# Nanobody design against a C11orf68 homolog

The target is the UPF0696 protein C11orf68 homolog from Saccoglossus kowalevskii.

Target sequence: QTGVGWISVKSPCSDDDSYEPDVIGLQEEWELLQQSGRPINYHTISDLAKAHHVTYGKWLIHLDSGFKADHAWDAIATATAKAHLGKSTKISAYDPTIYNYRHVICVYNADFTDKQQVYDLENKIRAVGIKCQMSYKPDAYSYLGIYRRNKWGLRPTIYNSNYVLHQGSNIQALYD

Starting nanobody, numbered sequentially along the chain: EVQLVESGGGLVQAGGSLRLSCVASGISLRDQLLAWYRQPPGNERDWVATIIGEKTYYADSVKGRFTVSRDNAKNTLYLQMNSLEPEDTATYYCWDVTSQIWGQGTLVTVSS

This is the structural model for those sequences.
Amino acid sequence: QTGVGWISVKSPCSDDDSYEPDVIGLQEEWELLQQSGRPINYHTISDLAKAHHVTYGKWLIHLDSGFKADHAWDAIATATAKAHLGKSTKISAYDPTIYNYRHVICVYNADFTDKQQVYDLENKIRAVGIKCQMSYKPDAYSYLGIYRRNKWGLRPTIYNSNYVLHQGSNIQALYD
Amino acid sequence: EVQLVESGGGLVQAGGSLRLSCVASGISLRDQLLAWYRQPPGNERDWVATIIGEKTYYADSVKGRFTVSRDNAKNTLYLQMNSLEPEDTATYYCWDVTSQIWGQGTLVTVSS
């Protein structure tokens, strides 16, 4: 029995003035958008996401199991709990039945359409010593079924971050 | 106005020690995420060490030799650097997560 969920930490300053997410409204307007003949891309999805307040996104940190994963989680969770990172963090629990299992740490921010907010969060993650590649995914993409090999040809992640010693981190936008 | 001022750099022989200070004004360093970075000549800034509350984290290259600490009463961040190597030569900067402001830097030169 290894069906384990997520372990999460929320920032004490995660309370914001935004409206409640309207996921159902987003999904309904998504169907209308698809029938309209308008482009299906990052920009039109961003407009829908903002209109329905489904704007959360997350940096995904893929780590091998074991000691390094525990230390990375401790640093990220501590920083989130002290309101130094984004809104919340999650880590997938270890599952010993999966060969070569890798943990995923998700560090959330409030608005994936705010490039500065996303980039600032990346910088803060690097400041706790995270050097591996990271990718960024909007929650809206998951609600709209935008996964790998989706029928719209979209990338499910909209940013990548790579760290190279002596060159710093480099963030590449993956939309358009 | 928020300012971070580093000091304590200088020329030191390999194997020696230095203690860097970063004094903050206009902001309290209490309970902040604080980091030291260093910029070797001709390179970009590299992460060195971070303190969050009472927890500390270090780059592999400095573990066991460097110690980061905070004195809330003096509003000062410290980096104690022991067993210095020529590869530690760099301008050292402090960084505060809240203000996202860098200090001006303090140069450390380690001669062989």

All structures and binding outcomes here come from computational prediction, not from measurement.

## Round 1: Q32K+L33F

What does Q32K+L33F do in the nanobody's CDR1?

It gives a far better predicted binder. L33 lies against only the target's H84, whereas F33 also reaches A79, K124, A127 and V128. Position 32 just grazes H84 before and after. The broad ring plausibly fills a largely nonpolar hollow, though neither replacement is tried alone. The pair becomes the working design.

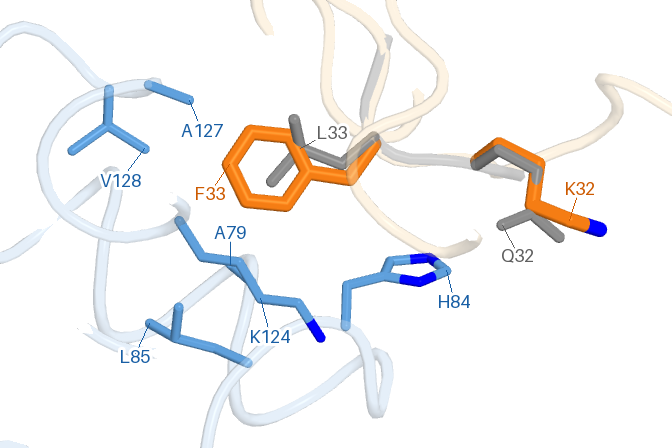
Q32K+L33F near target A79, H84, K124, A127 and V128, with old side chains gray, new ones orange and target residues blue. In every panel, a dashed line is a polar contact in that particular model; a bond that most other predictions lack is treated as absent in the text.

## Round 2: I52L+Y57W

How does I52L+Y57W fare in CDR2?

The result is a poorer predicted binder and is set aside. L52 keeps isoleucine's contacts with target T78 and A79 and adds K82 and H84. W57 still rests on target H71 and A75 but loses tyrosine's hydrogen bond to D74. That loss may matter, but either replacement could be responsible.

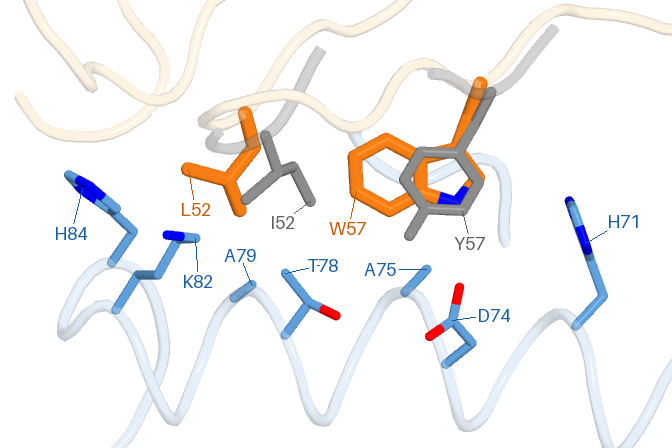
I52L+Y57W beside target H71, D74, A75, T78, A79, K82 and H84.

## Round 3: T98L+Q100I

What comes of making CDR3 more hydrophobic with T98L+Q100I?

A far poorer predicted binder emerges, with no reliable placement on the target. In the working design, which stays, T98 hydrogen-bonds to target H84 and Q100 lies against D120 and K124. Leucine lacks threonine's hydroxyl, and isoleucine may be a poor neighbor for charged residues.

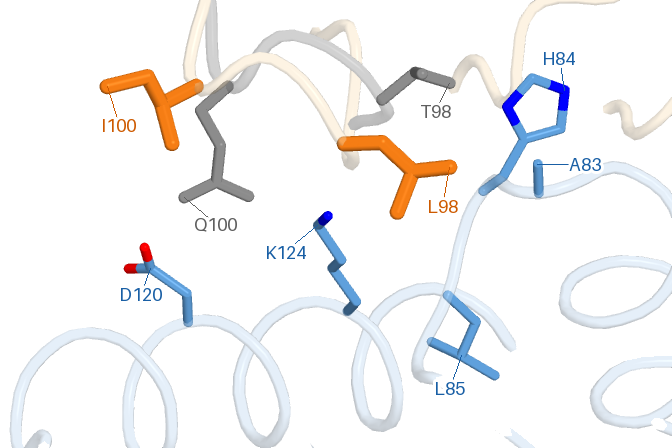
T98L+Q100I overlaid on the earlier pose, near target H84, D120 and K124.

## Round 4: F33V+V97Q

How does F33V+V97Q, spanning CDR1 and CDR3, compare?

This variant is a much poorer predicted binder and is dropped. Its position on the target is uncertain. The nanobody's F33 and V97 both touch target K124 and A127, so shrinking one and making the other polar may disrupt a shared nonpolar patch.

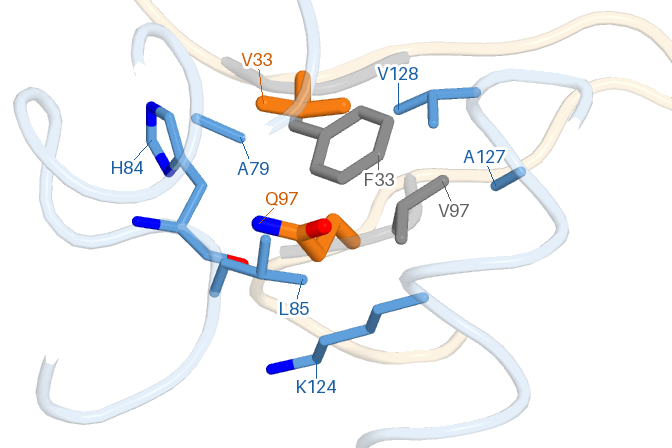
F33V+V97Q on the earlier pose, with target A79, H84, K124, A127 and V128.

## Round 5: F33H+Y57W

What happens with different aromatic rings, in F33H+Y57W?

The nanobody becomes a far poorer predicted binder with no dependable binding geometry, so the working design stands. Histidine is smaller and more polar than F33 and may suit target A79, A127 and V128 less well. Tryptophan also removes the hydroxyl that Y57 offers target D74.

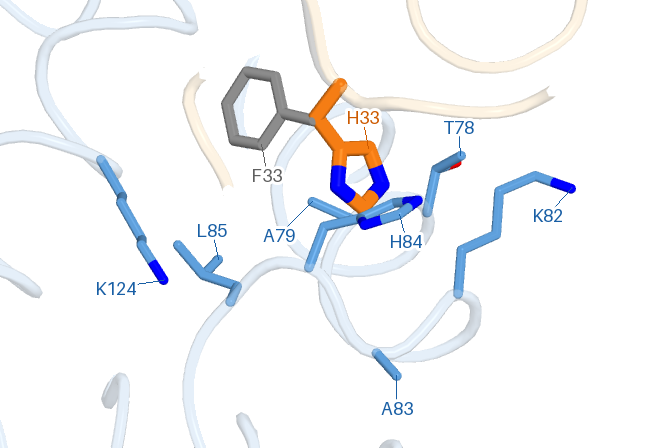
F33H superimposed on the earlier pose, near target A79, H84 and K124.

## Round 6: K32N+K55R

What is the effect of K32N+K55R in CDR1 and CDR2?

It yields a much poorer predicted binder that cannot be placed reliably, and it is discarded. K32 only brushes target H84, while K55 forms a salt bridge with D74 and a hydrogen bond to T78. Arginine keeps the positive charge, so these contacts do not readily explain so large a drop.

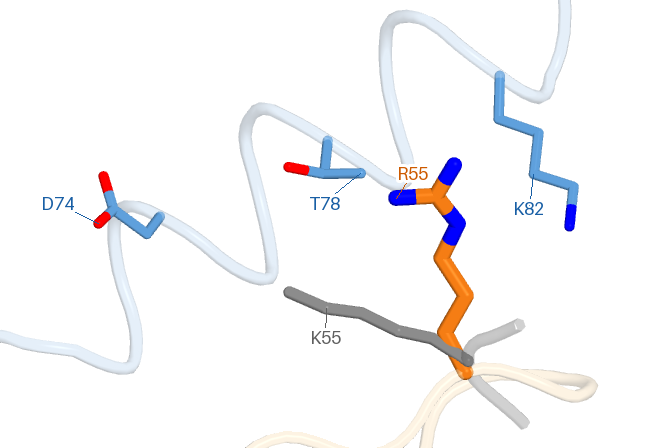
K55R beside target D74, T78 and K82.

## Round 7: Y57R+Q100N

Where does Y57R+Q100N, in CDR2 and CDR3, lead?

It leads to a better predicted binder, the new working design. R57 gives up tyrosine's contacts with target D74 and A75, hydrogen-bonds to H71 and the V128 backbone, and lies along A72. Its long side chain, rich in hydrogen-bond donors, seems suited to bridging these residues.

The shorter N100 loses contact with target D120 and K124. Elsewhere, the nanobody's Y37 meets target A127, and its K55 loses the hydrogen bond to T78. This round alone cannot apportion the credit.

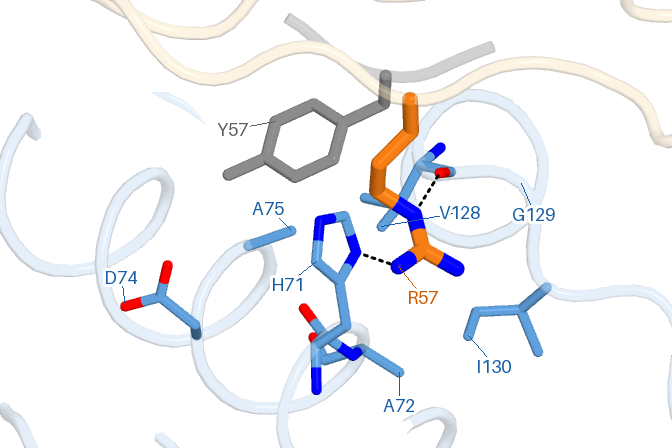
Y57R among target H71, A72, D74, A75 and V128.

## Round 8: D31A+K32L

What follows when D31A+K32L removes charges from CDR1?

A far poorer predicted binder results, with an uncertain pose, and it is not kept. D31 hydrogen-bonds to target H84 through the backbone, which alanine could also do, and K32 hardly meets H84. The contacts leave the drop unexplained, though the loop's shape might change.

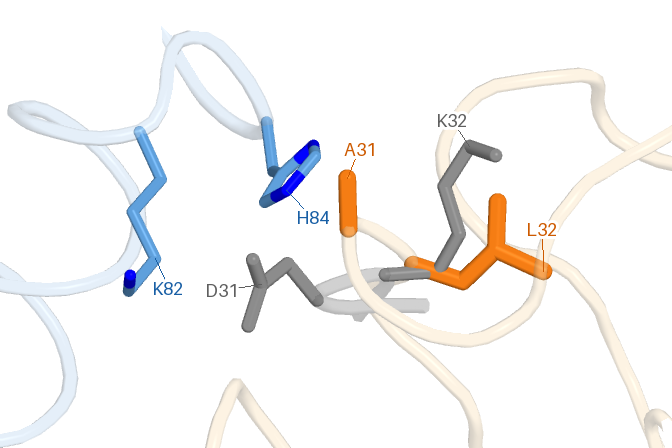
D31A+K32L overlaid on the earlier pose, beside target K82 and H84.

## Round 9: K32S+V97H

How does the nanobody respond to K32S+V97H?

It is a much poorer predicted binder without a trustworthy pose, so the working design is unchanged. K32 has little target contact to lose, but V97 sits against target K124 and A127. A bulkier, polar histidine may fit badly there, although serine could contribute to the drop.

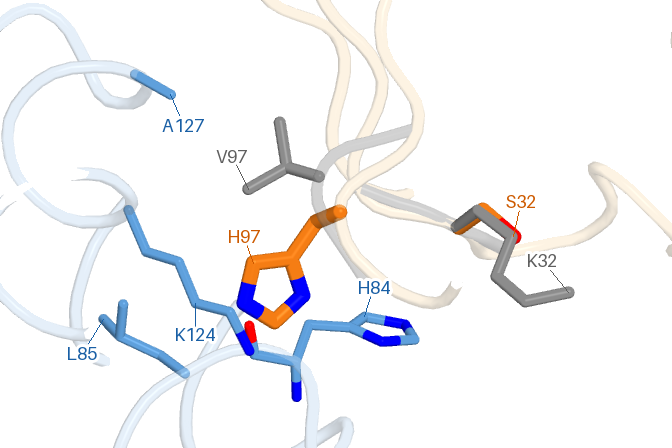
K32S+V97H on the earlier pose, near target H84, K124 and A127.

## Round 10: D31T+A59P

What does D31T+A59P bring to CDR1 and CDR2?

The pair makes a far poorer predicted binder, with no clear placement, and is left behind. Threonine could in principle retain D31's backbone hydrogen bond to target H84, and A59 has no lasting target contact. Contacts offer no explanation, but proline might distort the nanobody's backbone.

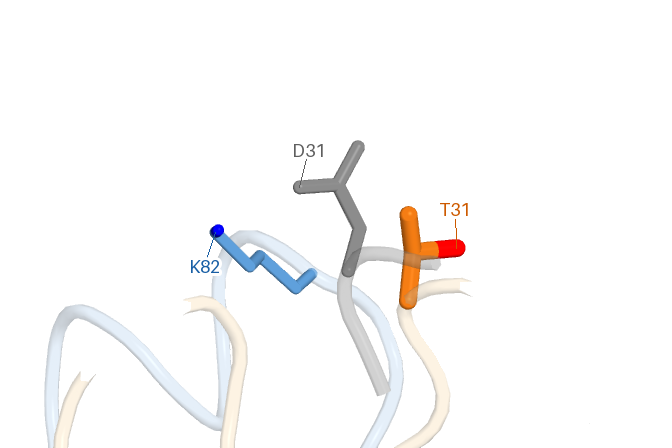
D31T near target K82.

## Round 11: F33D

What does F33D do on its own in CDR1?

This replacement produces a far poorer predicted binder and is rejected. No reliable pose remains. Aspartate removes the ring and would put a charge beside target A79, A127 and V128. Despite the nearby target K124, the site appears to favor nonpolar bulk.

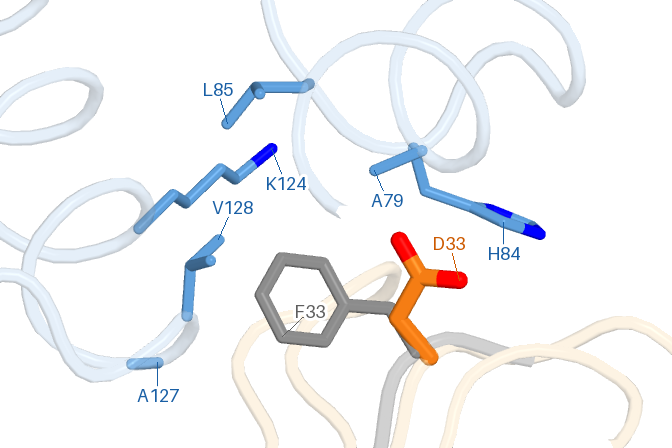
F33D superimposed on the earlier pose, among target A79, H84, K124, A127 and V128.

## Round 12: W95F

How does the smaller ring of W95F fare in CDR3?

The variant is about as good a predicted binder, and W95 stays. Tryptophan rests on target N123 and A127, while phenylalanine only skims N123. The nanobody's Y37 also loses touch with A127, suggesting that these particular contacts contribute little.

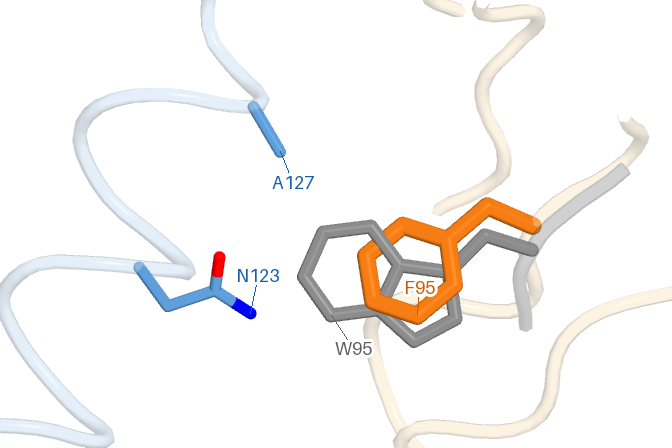
W95F beside target N123 and A127.

## Round 13: G53V

What comes of adding a side chain to CDR2 with G53V?

The nanobody is a better predicted binder, and this becomes the working design. G53 scarcely reaches target K82, whereas V53 settles against both T78 and K82. Valine probably supplies nonpolar surface to meet the threonine's methyl group and the lysine's hydrocarbon stem.

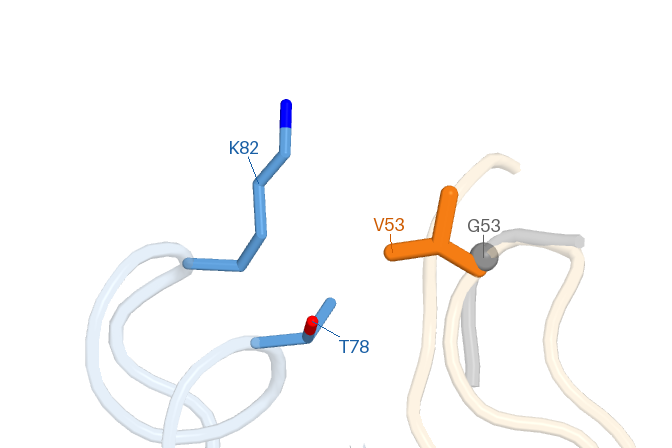
G53V next to target T78 and K82.

## Round 14: R57Y

What happens when R57Y restores the starting residue in CDR2?

A poorer predicted binder results, so R57 remains. Y57 regains target A75 and the hydrogen bond to D74, but loses arginine's hydrogen bonds to H71 and the V128 backbone. Elsewhere in the nanobody, K55 recovers its hydrogen bond to target T78, V53 leaves T78, and D60 loses a salt bridge to target K131. This lone replacement supports arginine's part in the round 7 gain.

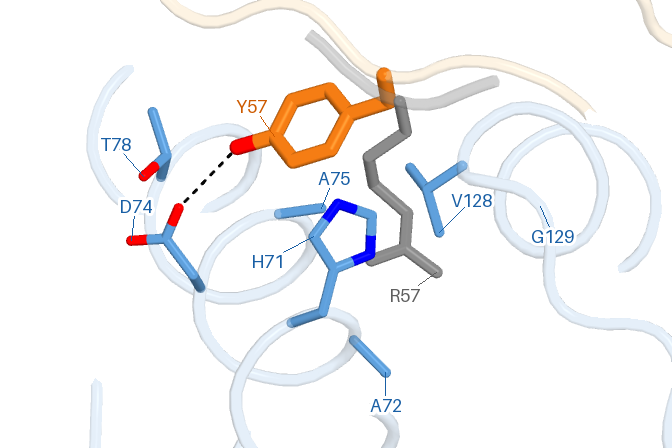
R57Y among target H71, A72, D74, A75, T78 and V128.

## Round 15: F33H+R57Y

What does F33H+R57Y do across CDR1 and CDR2?

It creates a far poorer predicted binder with no settled pose and is not adopted. R57Y alone causes a smaller decline, so F33H appears to add to the damage, perhaps by putting a polar ring against target A79, A127 and V128.

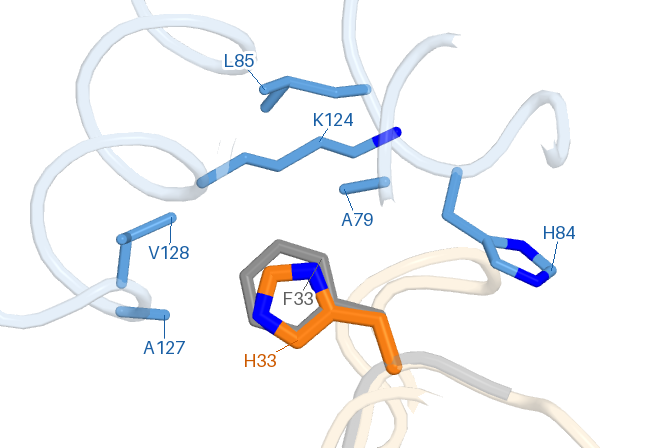
F33H overlaid on the earlier pose, near target A79, H84, K124, A127 and V128.

## What the target wants from a binder

The best design overall comes from round 13 and carries Q32K+L33F+G53V+Y57R+Q100N. It is a far better predicted binder than the starting nanobody, and its interface is modelled with confidence.

Final sequence: EVQLVESGGGLVQAGGSLRLSCVASGISLRDKFLAWYRQPPGNERDWVATIIVEKTRYADSVKGRFTVSRDNAKNTLYLQMNSLEPEDTATYYCWDVTSNIWGQGTLVTVSS

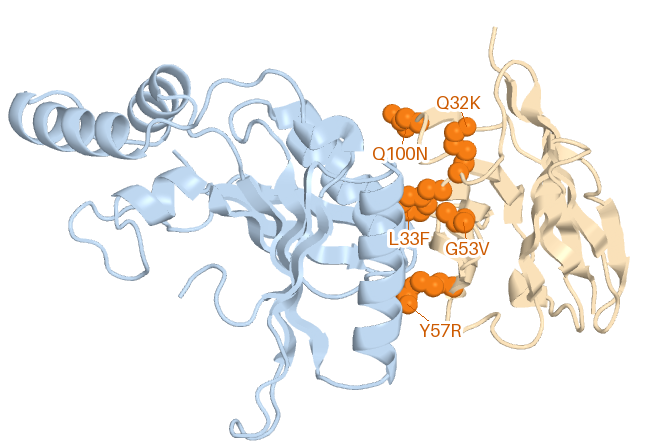
The final complex, with the target pale blue, the nanobody pale orange and side chains that differ from the start as orange spheres.

The predictions favor a large nonpolar ring at nanobody position 33, set among target A79, H84, K124, A127 and V128. In CDR2 they favor valine over glycine at 53, against target T78 and K82, and arginine over tyrosine at 57, hydrogen-bonding to target H71 and the V128 backbone. Position 95 tolerates tryptophan or phenylalanine.

The framework also carries the modelled interface, though these residues are never varied. The nanobody's N43, E44 and D46 gather around target H166, its W47 hydrogen-bonds to the A127 backbone, as does T50 in CDR2, and its D60 pairs with target K131.

The predictions disfavor small, polar or charged residues at nanobody position 33, most directly aspartate. They also argue for keeping its D31 and K32 beside target H84, nonpolar I52 and V97, positive K55 at target D74, and T98's hydrogen bond to H84. That advice is less certain, because these positions change only in pairs.